Scientist: The target is a DNA-binding transcriptional regulator of the ArsR family, from Micrococcales.

Target sequence: MTMQPDLRDQELEAPLDEAAAIAPAAALFHALSEPTRLLILQHLFSGEHRVRELTEHLGLAQSTVSAHLACLRDCGLVRSRAEGRASMFSLVDPDRLTALFAVTEGLLAATGSAVTLCTHLTQQNQTEQDRTEQDRTEQNRAEQDQTEQERSA

Starting minibinder: QFNGFKNKKEAAYYLFEKFIKNGGDVDDELAELMLKVLKEVIDDDDDDDYDEDDLFLKIYDEYKEYLKKLQ

Colleague: Every structure and binding change here is computed by a model, and none is measured.

Scientist: In the first round, how is predicted binding affected by L35F and L57F in the binder?

Colleague: Positively, so this variant becomes the current lead. In the binder's second helix, Phe35 rests on target Ser63, as the leucine did. In its third helix, Leu57 touched only target Phe89, whereas Phe57 also reaches Ser66, Leu69, Ala70 and Arg73. The broad ring probably fills that patch better, though the mutations come together and neither can take sole credit.

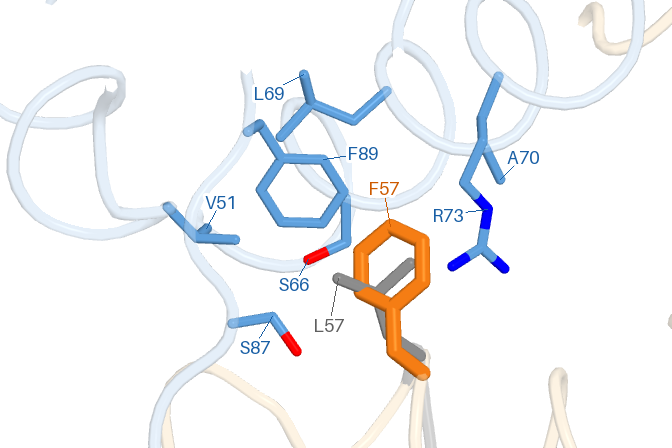
L57F is shown near target Leu69, Ala70, Arg73 and Phe89, with the old side chain gray, the new one orange and target residues blue. Each close-up shows one of several predicted models, with close polar atoms joined by dashes; the description keeps to bonds found in a majority of the models.

Scientist: Where does a variant with E52S and F57M stand relative to the current lead?

Colleague: Behind it in predicted binding. Binder Ser52 hydrogen-bonds to target Gln62, which Glu52 did through its backbone. Met57 keeps target Ser66, Ala70 and Phe89 but loses Leu69 and Arg73, suggesting that a flexible chain covers less than a ring. Binder Asp53 also loses its salt bridges.

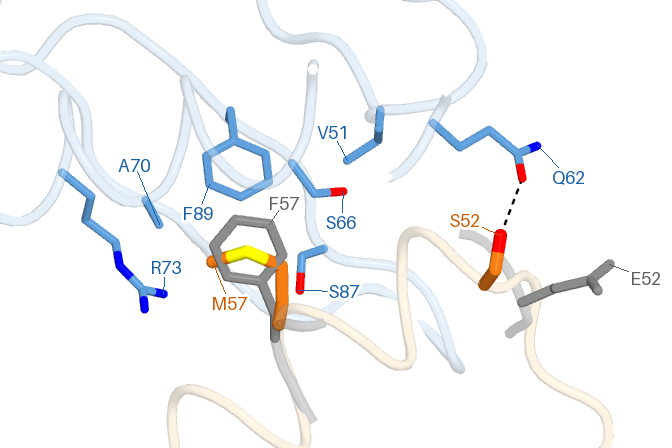
F57M and E52S are shown with target Gln62, Ser66, Ala70 and Phe89.

Scientist: Would a variant with A31K and Y60F outcompete the current lead for the target?

Colleague: No, it is predicted to lose badly, and the model cannot place it reliably. In the current lead, binder Ala31 sits against target Ser63, while binder Tyr60 lies on target Ala70 and Asp74 and hydrogen-bonds to the latter. Lysine may crowd the first site, and phenylalanine lacks the hydroxyl used at the second. I can't separate those effects.

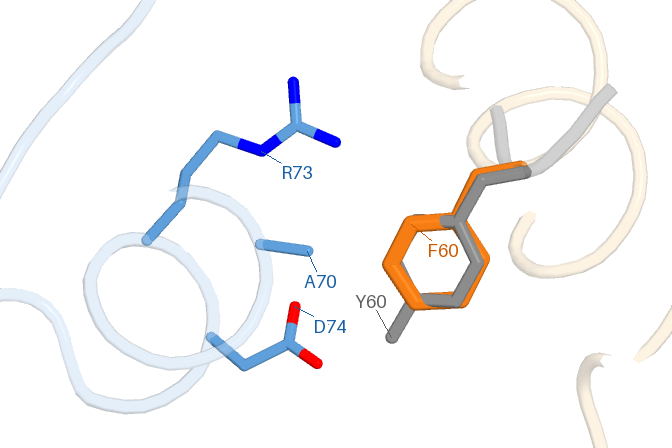
Y60F is shown beside target Ala70, Arg73 and Asp74.

Scientist: Suppose D54H and F57W were present. Would this become a poorer binder?

Colleague: Yes, a far poorer one by prediction, with no trustworthy arrangement of the complex. Binder Asp54 normally lies against a target strand at Ala86 and Ser87, hydrogen-bonding to the Ser87 backbone. Histidine may not reproduce that bond, and tryptophan may be too large for the space binder Phe57 occupies.

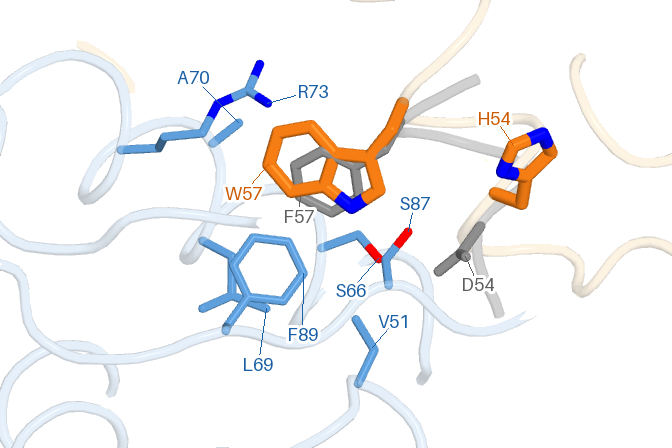
F57W and D54H are shown with target Leu69, Arg73, Ser87 and Phe89.

Scientist: Is binding impaired by A31I and Y50I?

Colleague: Yes, the model expects it to be. Binder Ile31 still meets target Ser63, and binder loop residue 50 only grazes target Arg85 either way. Elsewhere, binder Glu52 loses its backbone hydrogen bond to target Gln62. A branched side chain replacing alanine might nudge the helices apart, but the contacts give no clear cause.

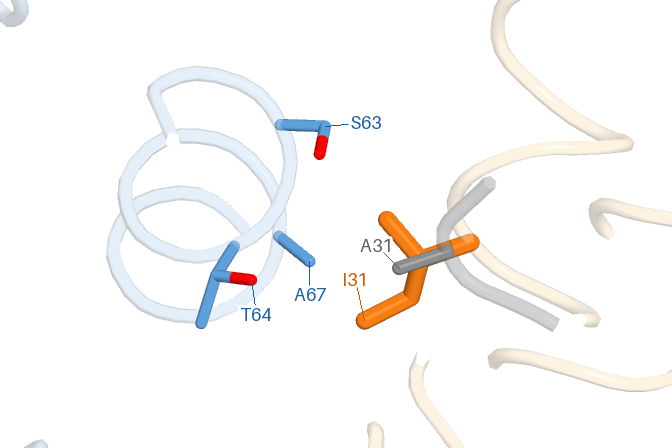
A31I is shown next to target Ser63, Thr64 and Ala67.

Scientist: How should a variant with F19W and Y50H be ranked against the current lead?

Colleague: Below it in predicted binding. Phe19, in the binder's first helix, covers target Ala67 and Ala70, while Trp19 keeps only Ala67. Those small alanines offer a shallow nonpolar surface, on which the larger ring may sit awkwardly. Binder His50 remains at the fringe of target Arg85.

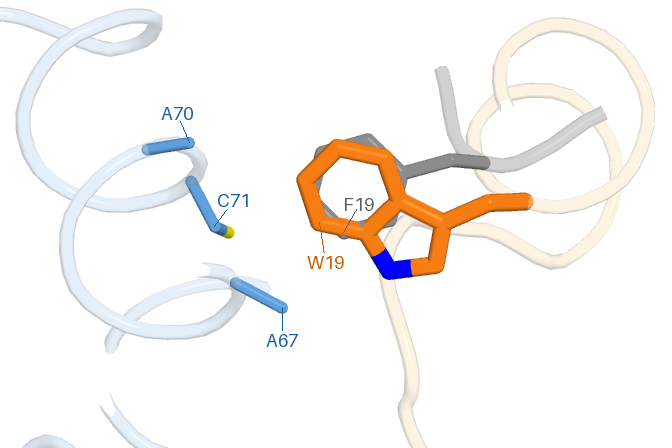
F19W is shown alongside target Ala67, Ala70 and Cys71.

Scientist: How is binding affected by F19S and D48K?

Colleague: Negatively, according to the prediction. Binder Ser19 scarcely reaches target Ala67 and leaves Ala70, presumably being too small and polar to cover them. In the binder's acidic loop, Asp48 brushed target Arg85, while Lys48 has no lasting contact. A positive charge near arginine could also contribute.

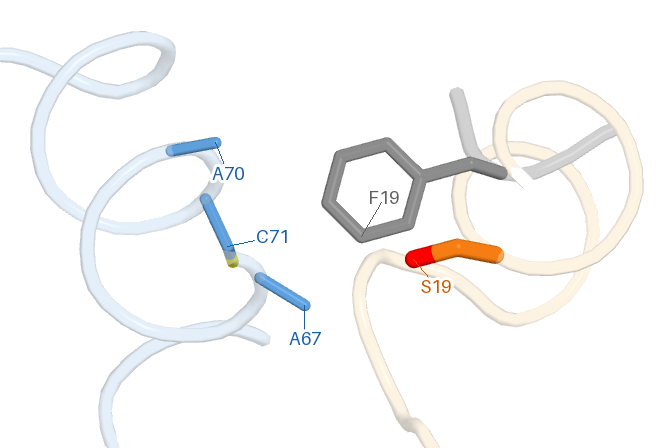
F19S is shown with target Ala67, Ala70 and Cys71.

Scientist: Where does the D53A variant stand relative to the current lead?

Colleague: Ahead in predicted binding, and it takes over as the current lead. Asp53, early in the binder's third helix, formed salt bridges with target Arg50 and Arg52 and a backbone hydrogen bond to Gln62. Ala53 gives these up and nestles against target Val51. Binder Phe35 also gains contact with target Ser66, and binder Glu32 a hydrogen bond to Ser63.

Scientist: What do you make of the lost salt bridges?

Colleague: My inference is that a methyl group suits the spot beside target Val51 better than a carboxylate, which is costly to strip of water. Salt bridges don't always repay that cost.

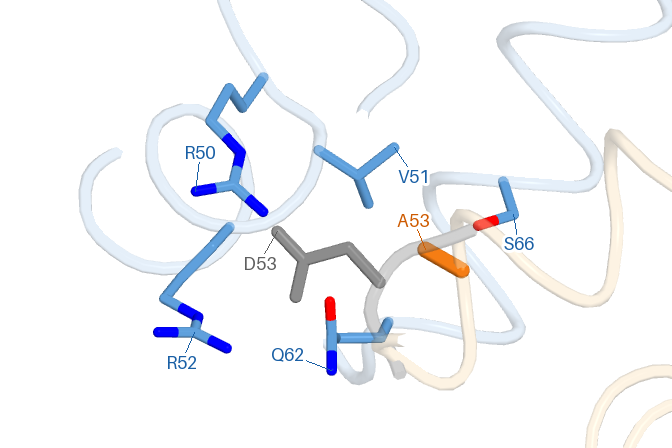
D53A is shown among target Arg50, Val51, Arg52 and Gln62.

Scientist: Would a variant with D49I and D54F outcompete the current lead?

Colleague: No, in the model it would lose. Both new side chains still touch target Arg85, but binder residue 49 loses its salt bridge there. Binder residue 54 loses its salt bridge to target Arg50 and its hydrogen bond to the Ser87 backbone. Nonpolar contact seems a poor substitute in this arginine-rich region.

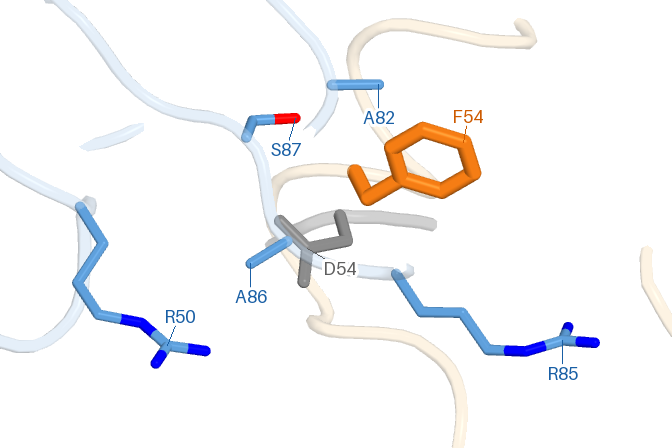
D54F is shown near target Arg50, Arg85, Ala86 and Ser87.

Scientist: Suppose D25P and Y60H were present. Would this become a poorer binder?

Colleague: No, it is predicted to be about as good, and the current lead stays. Binder loop residue 25 loses a hydrogen bond to target His30 and a salt bridge to Arg37. Binder His60 hydrogen-bonds to target Arg73, giving up tyrosine's contacts with Ala70 and Asp74. Meanwhile, binder Ile20 replaces Phe19 on target Ala67 and Ala70 and reaches Cys71. That rearrangement may offset the losses.

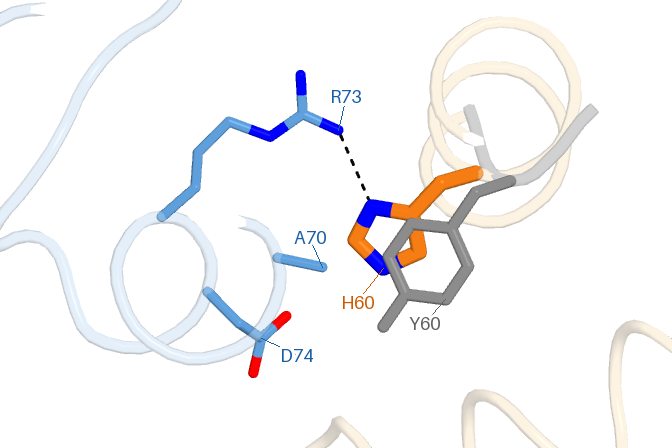
Y60H is shown beside target Ala70, Arg73 and Asp74.

Scientist: Is binding impaired by V26S?

Colleague: No, predicted binding is preserved, though the mutation isn't kept. Val26, in a binder loop, leans on target Ala67, and serine hardly reaches it. That small nonpolar contact appears to contribute little.

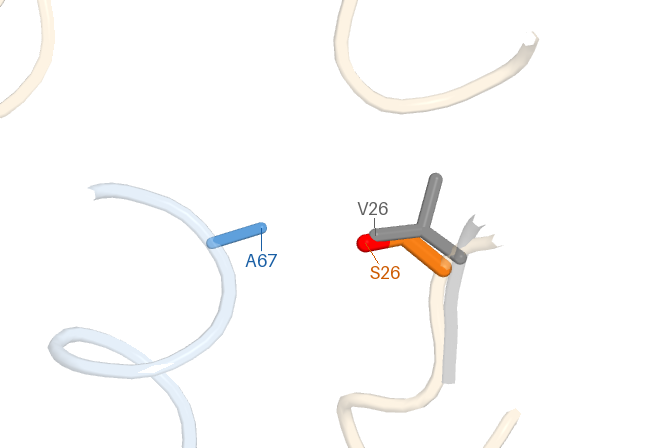
V26S is shown with target Ala67.

Scientist: How should a variant with F19I and D28N be ranked against the current lead?

Colleague: Far below it in predicted binding. Binder Ile19 touches target Ala67 but not Ala70. Binder Asn28 keeps the hydrogen bond to target Thr64, although without aspartate's charge. Binder Gly23 and Asp25 both lose their hydrogen bonds to target His30, and Asp25 comes near the like-charged target Glu34. The pair seems to unsettle this whole loop.

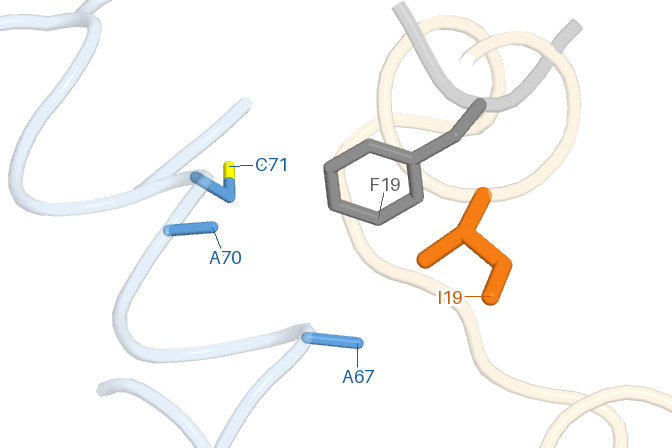
F19I is shown alongside target Ala67, Ala70 and Cys71.

Scientist: How is binding affected by F56A?

Colleague: Negatively, the model predicts. Phe56, in the binder's third helix, lies across target Ser66 and Ala70, whereas alanine keeps no stable contact. Since this mutation comes alone, it is good evidence that the ring contributes, probably by covering that face of the target helix.

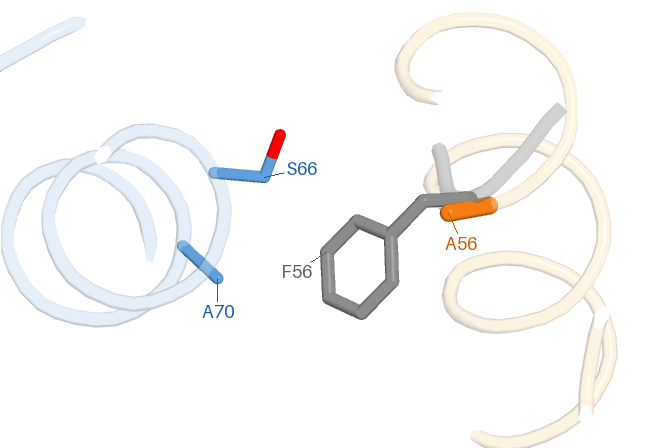
F56A is shown next to target Ser66 and Ala70.

Scientist: Where does the K68R variant stand relative to the current lead?

Colleague: Level in predicted binding, so lysine stays. Residue 68 lies near the end of the binder's third helix, where neither side chain engages the target consistently, and the swap keeps the charge.

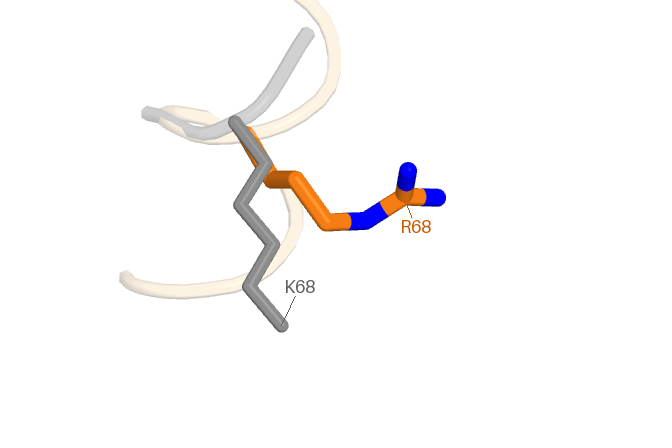
K68R is shown, with no target residue close enough to draw.

Scientist: Would a variant with G23T and F57K outcompete the current lead?

Colleague: No, it is expected to lose heavily, and its placement on the target is uncertain. Binder Gly23 makes a backbone hydrogen bond to target His30, from a loop shape that threonine may not tolerate. Binder Lys57 would put a positive charge into a largely nonpolar patch bordered by target Arg73. Either could be responsible.

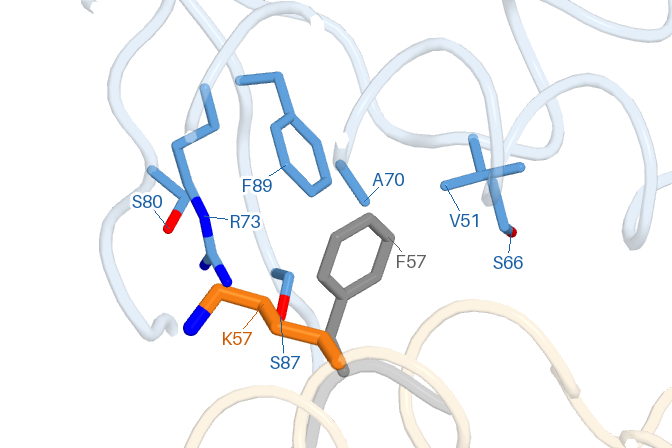
F57K is shown with the variant laid onto the earlier design's pose, near target Val51, Ala70, Arg73 and Phe89.

Scientist: Suppose F19Y and Y60L were present. Would this become a poorer binder?

Colleague: Yes, a much poorer one in the model. Binder Tyr19 retains target Ala67 and Ala70 and even adds a hydrogen bond to the Ala67 backbone. Binder Leu60, however, only skims target Ala70 and Arg73 and loses Asp74, and binder Lys64 ends up near the like-charged Arg73. The contacts point toward position 60, though burying a hydroxyl at 19 could also be costly.

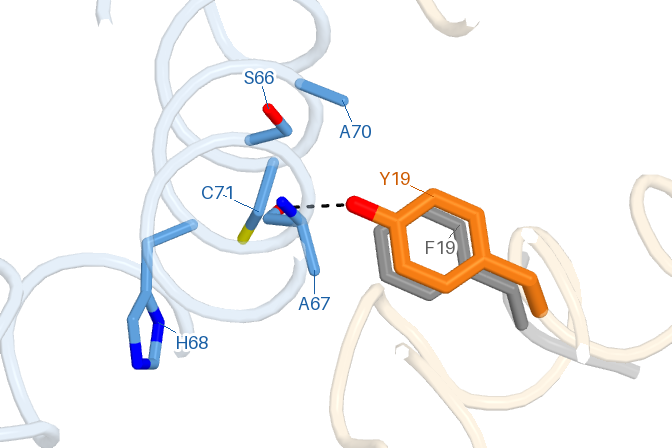
F19Y is shown with target Ala67, His68, Ala70 and Cys71.

Scientist: Is binding impaired by Q1N?

Colleague: No, it is predicted to be preserved, and the current lead is unchanged. The binder's first residue has no persistent target contact with either amide side chain, so shortening it plausibly matters little.

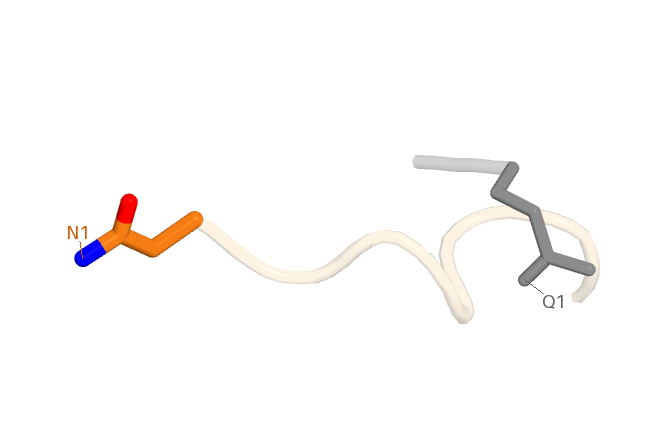
Q1N is shown with the old binder laid onto the new pose, and no target residue close enough to draw.

Scientist: How should a variant with D54E and Y60R be ranked against the current lead?

Colleague: Far below it, with no dependable predicted complex. Binder Glu54 keeps the charge, but its extra length may spoil aspartate's fit to target Arg50 and the Ser87 backbone. Binder Arg60 could in principle pair with target Asp74, yet it removes a ring and brings positive charge near Arg73. Both explanations are conjecture.

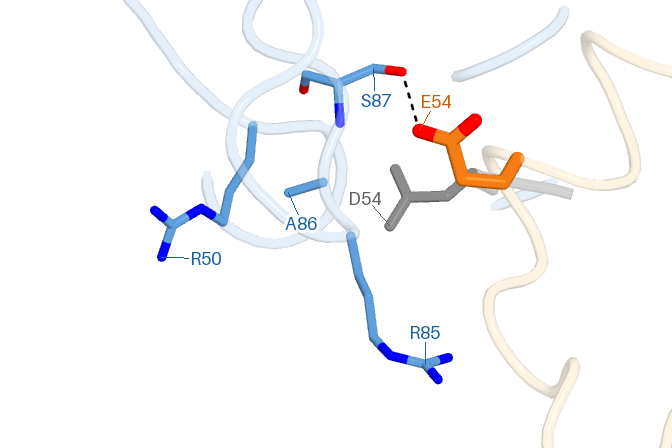
D54E is shown near target Arg50, Arg85, Ala86 and Ser87.

Scientist: How is binding affected by A12L and E52D?

Colleague: Positively in the prediction, and both are carried forward. Binder residue 12 has no regular target contact before or after, and binder residue 52 only brushes target Gln62 either way. Elsewhere, binder Phe19 gains target Cys71, binder Val26 gains His68, and the binder Gly24 backbone hydrogen-bonds to Arg37 as the Asp25 salt bridge goes. Leucine might adjust the binder's internal packing, but the mutated residues' own contacts don't explain the gain.

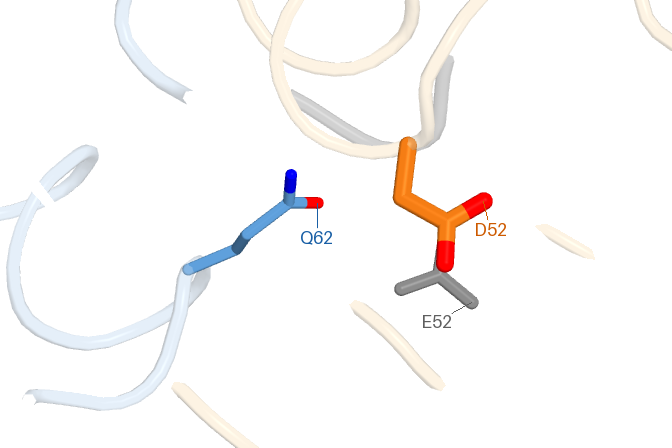
E52D is shown beside target Gln62.

Scientist: Which design is best overall?

Colleague: That last one, carrying A12L, L35F, E52D, D53A and L57F. It is predicted to bind far better than the starting design, with a confidently modelled interface.

Final sequence: QFNGFKNKKEALYYLFEKFIKNGGDVDDELAELMFKVLKEVIDDDDDDDYDDADLFFKIYDEYKEYLKKLQ

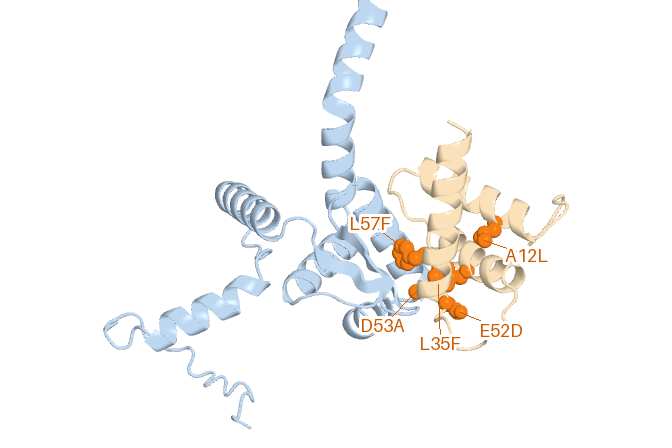
The whole final complex is shown with the target pale blue, the binder pale orange and the side chains that differ from the start as orange spheres.

Scientist: So what does this target want from a binder?

Colleague: The predictions favor aromatic coverage of the target helix running from Gln62 to Asp74. Binder Phe19, Phe35, Phe56 and Tyr60 lie along it, and Phe57 bridges it to target Val51 and Phe89. Small residues seem to suit binder positions 31 and 53, with direct evidence for alanine over aspartate at 53.

Around that core, the favored design pairs binder Asp49, Asp51 and Asp54 with target Arg85, Arg52 and Arg50, and binder Asp61 and Lys64 with target Arg73 and Asp74. Binder Gly23 and Asp25 hydrogen-bond to target His30, and binder Asp28 to Thr64. Binder positions 1, 26 and 68 tolerate the swaps tried.

The predictions disfavor cutting binder Phe56 down to alanine. More tentatively, because those mutations come in pairs, avoid replacing binder Phe19, Gly23, Asp54 or Phe57, enlarging Ala31, or changing Tyr60, where only the histidine variant holds level.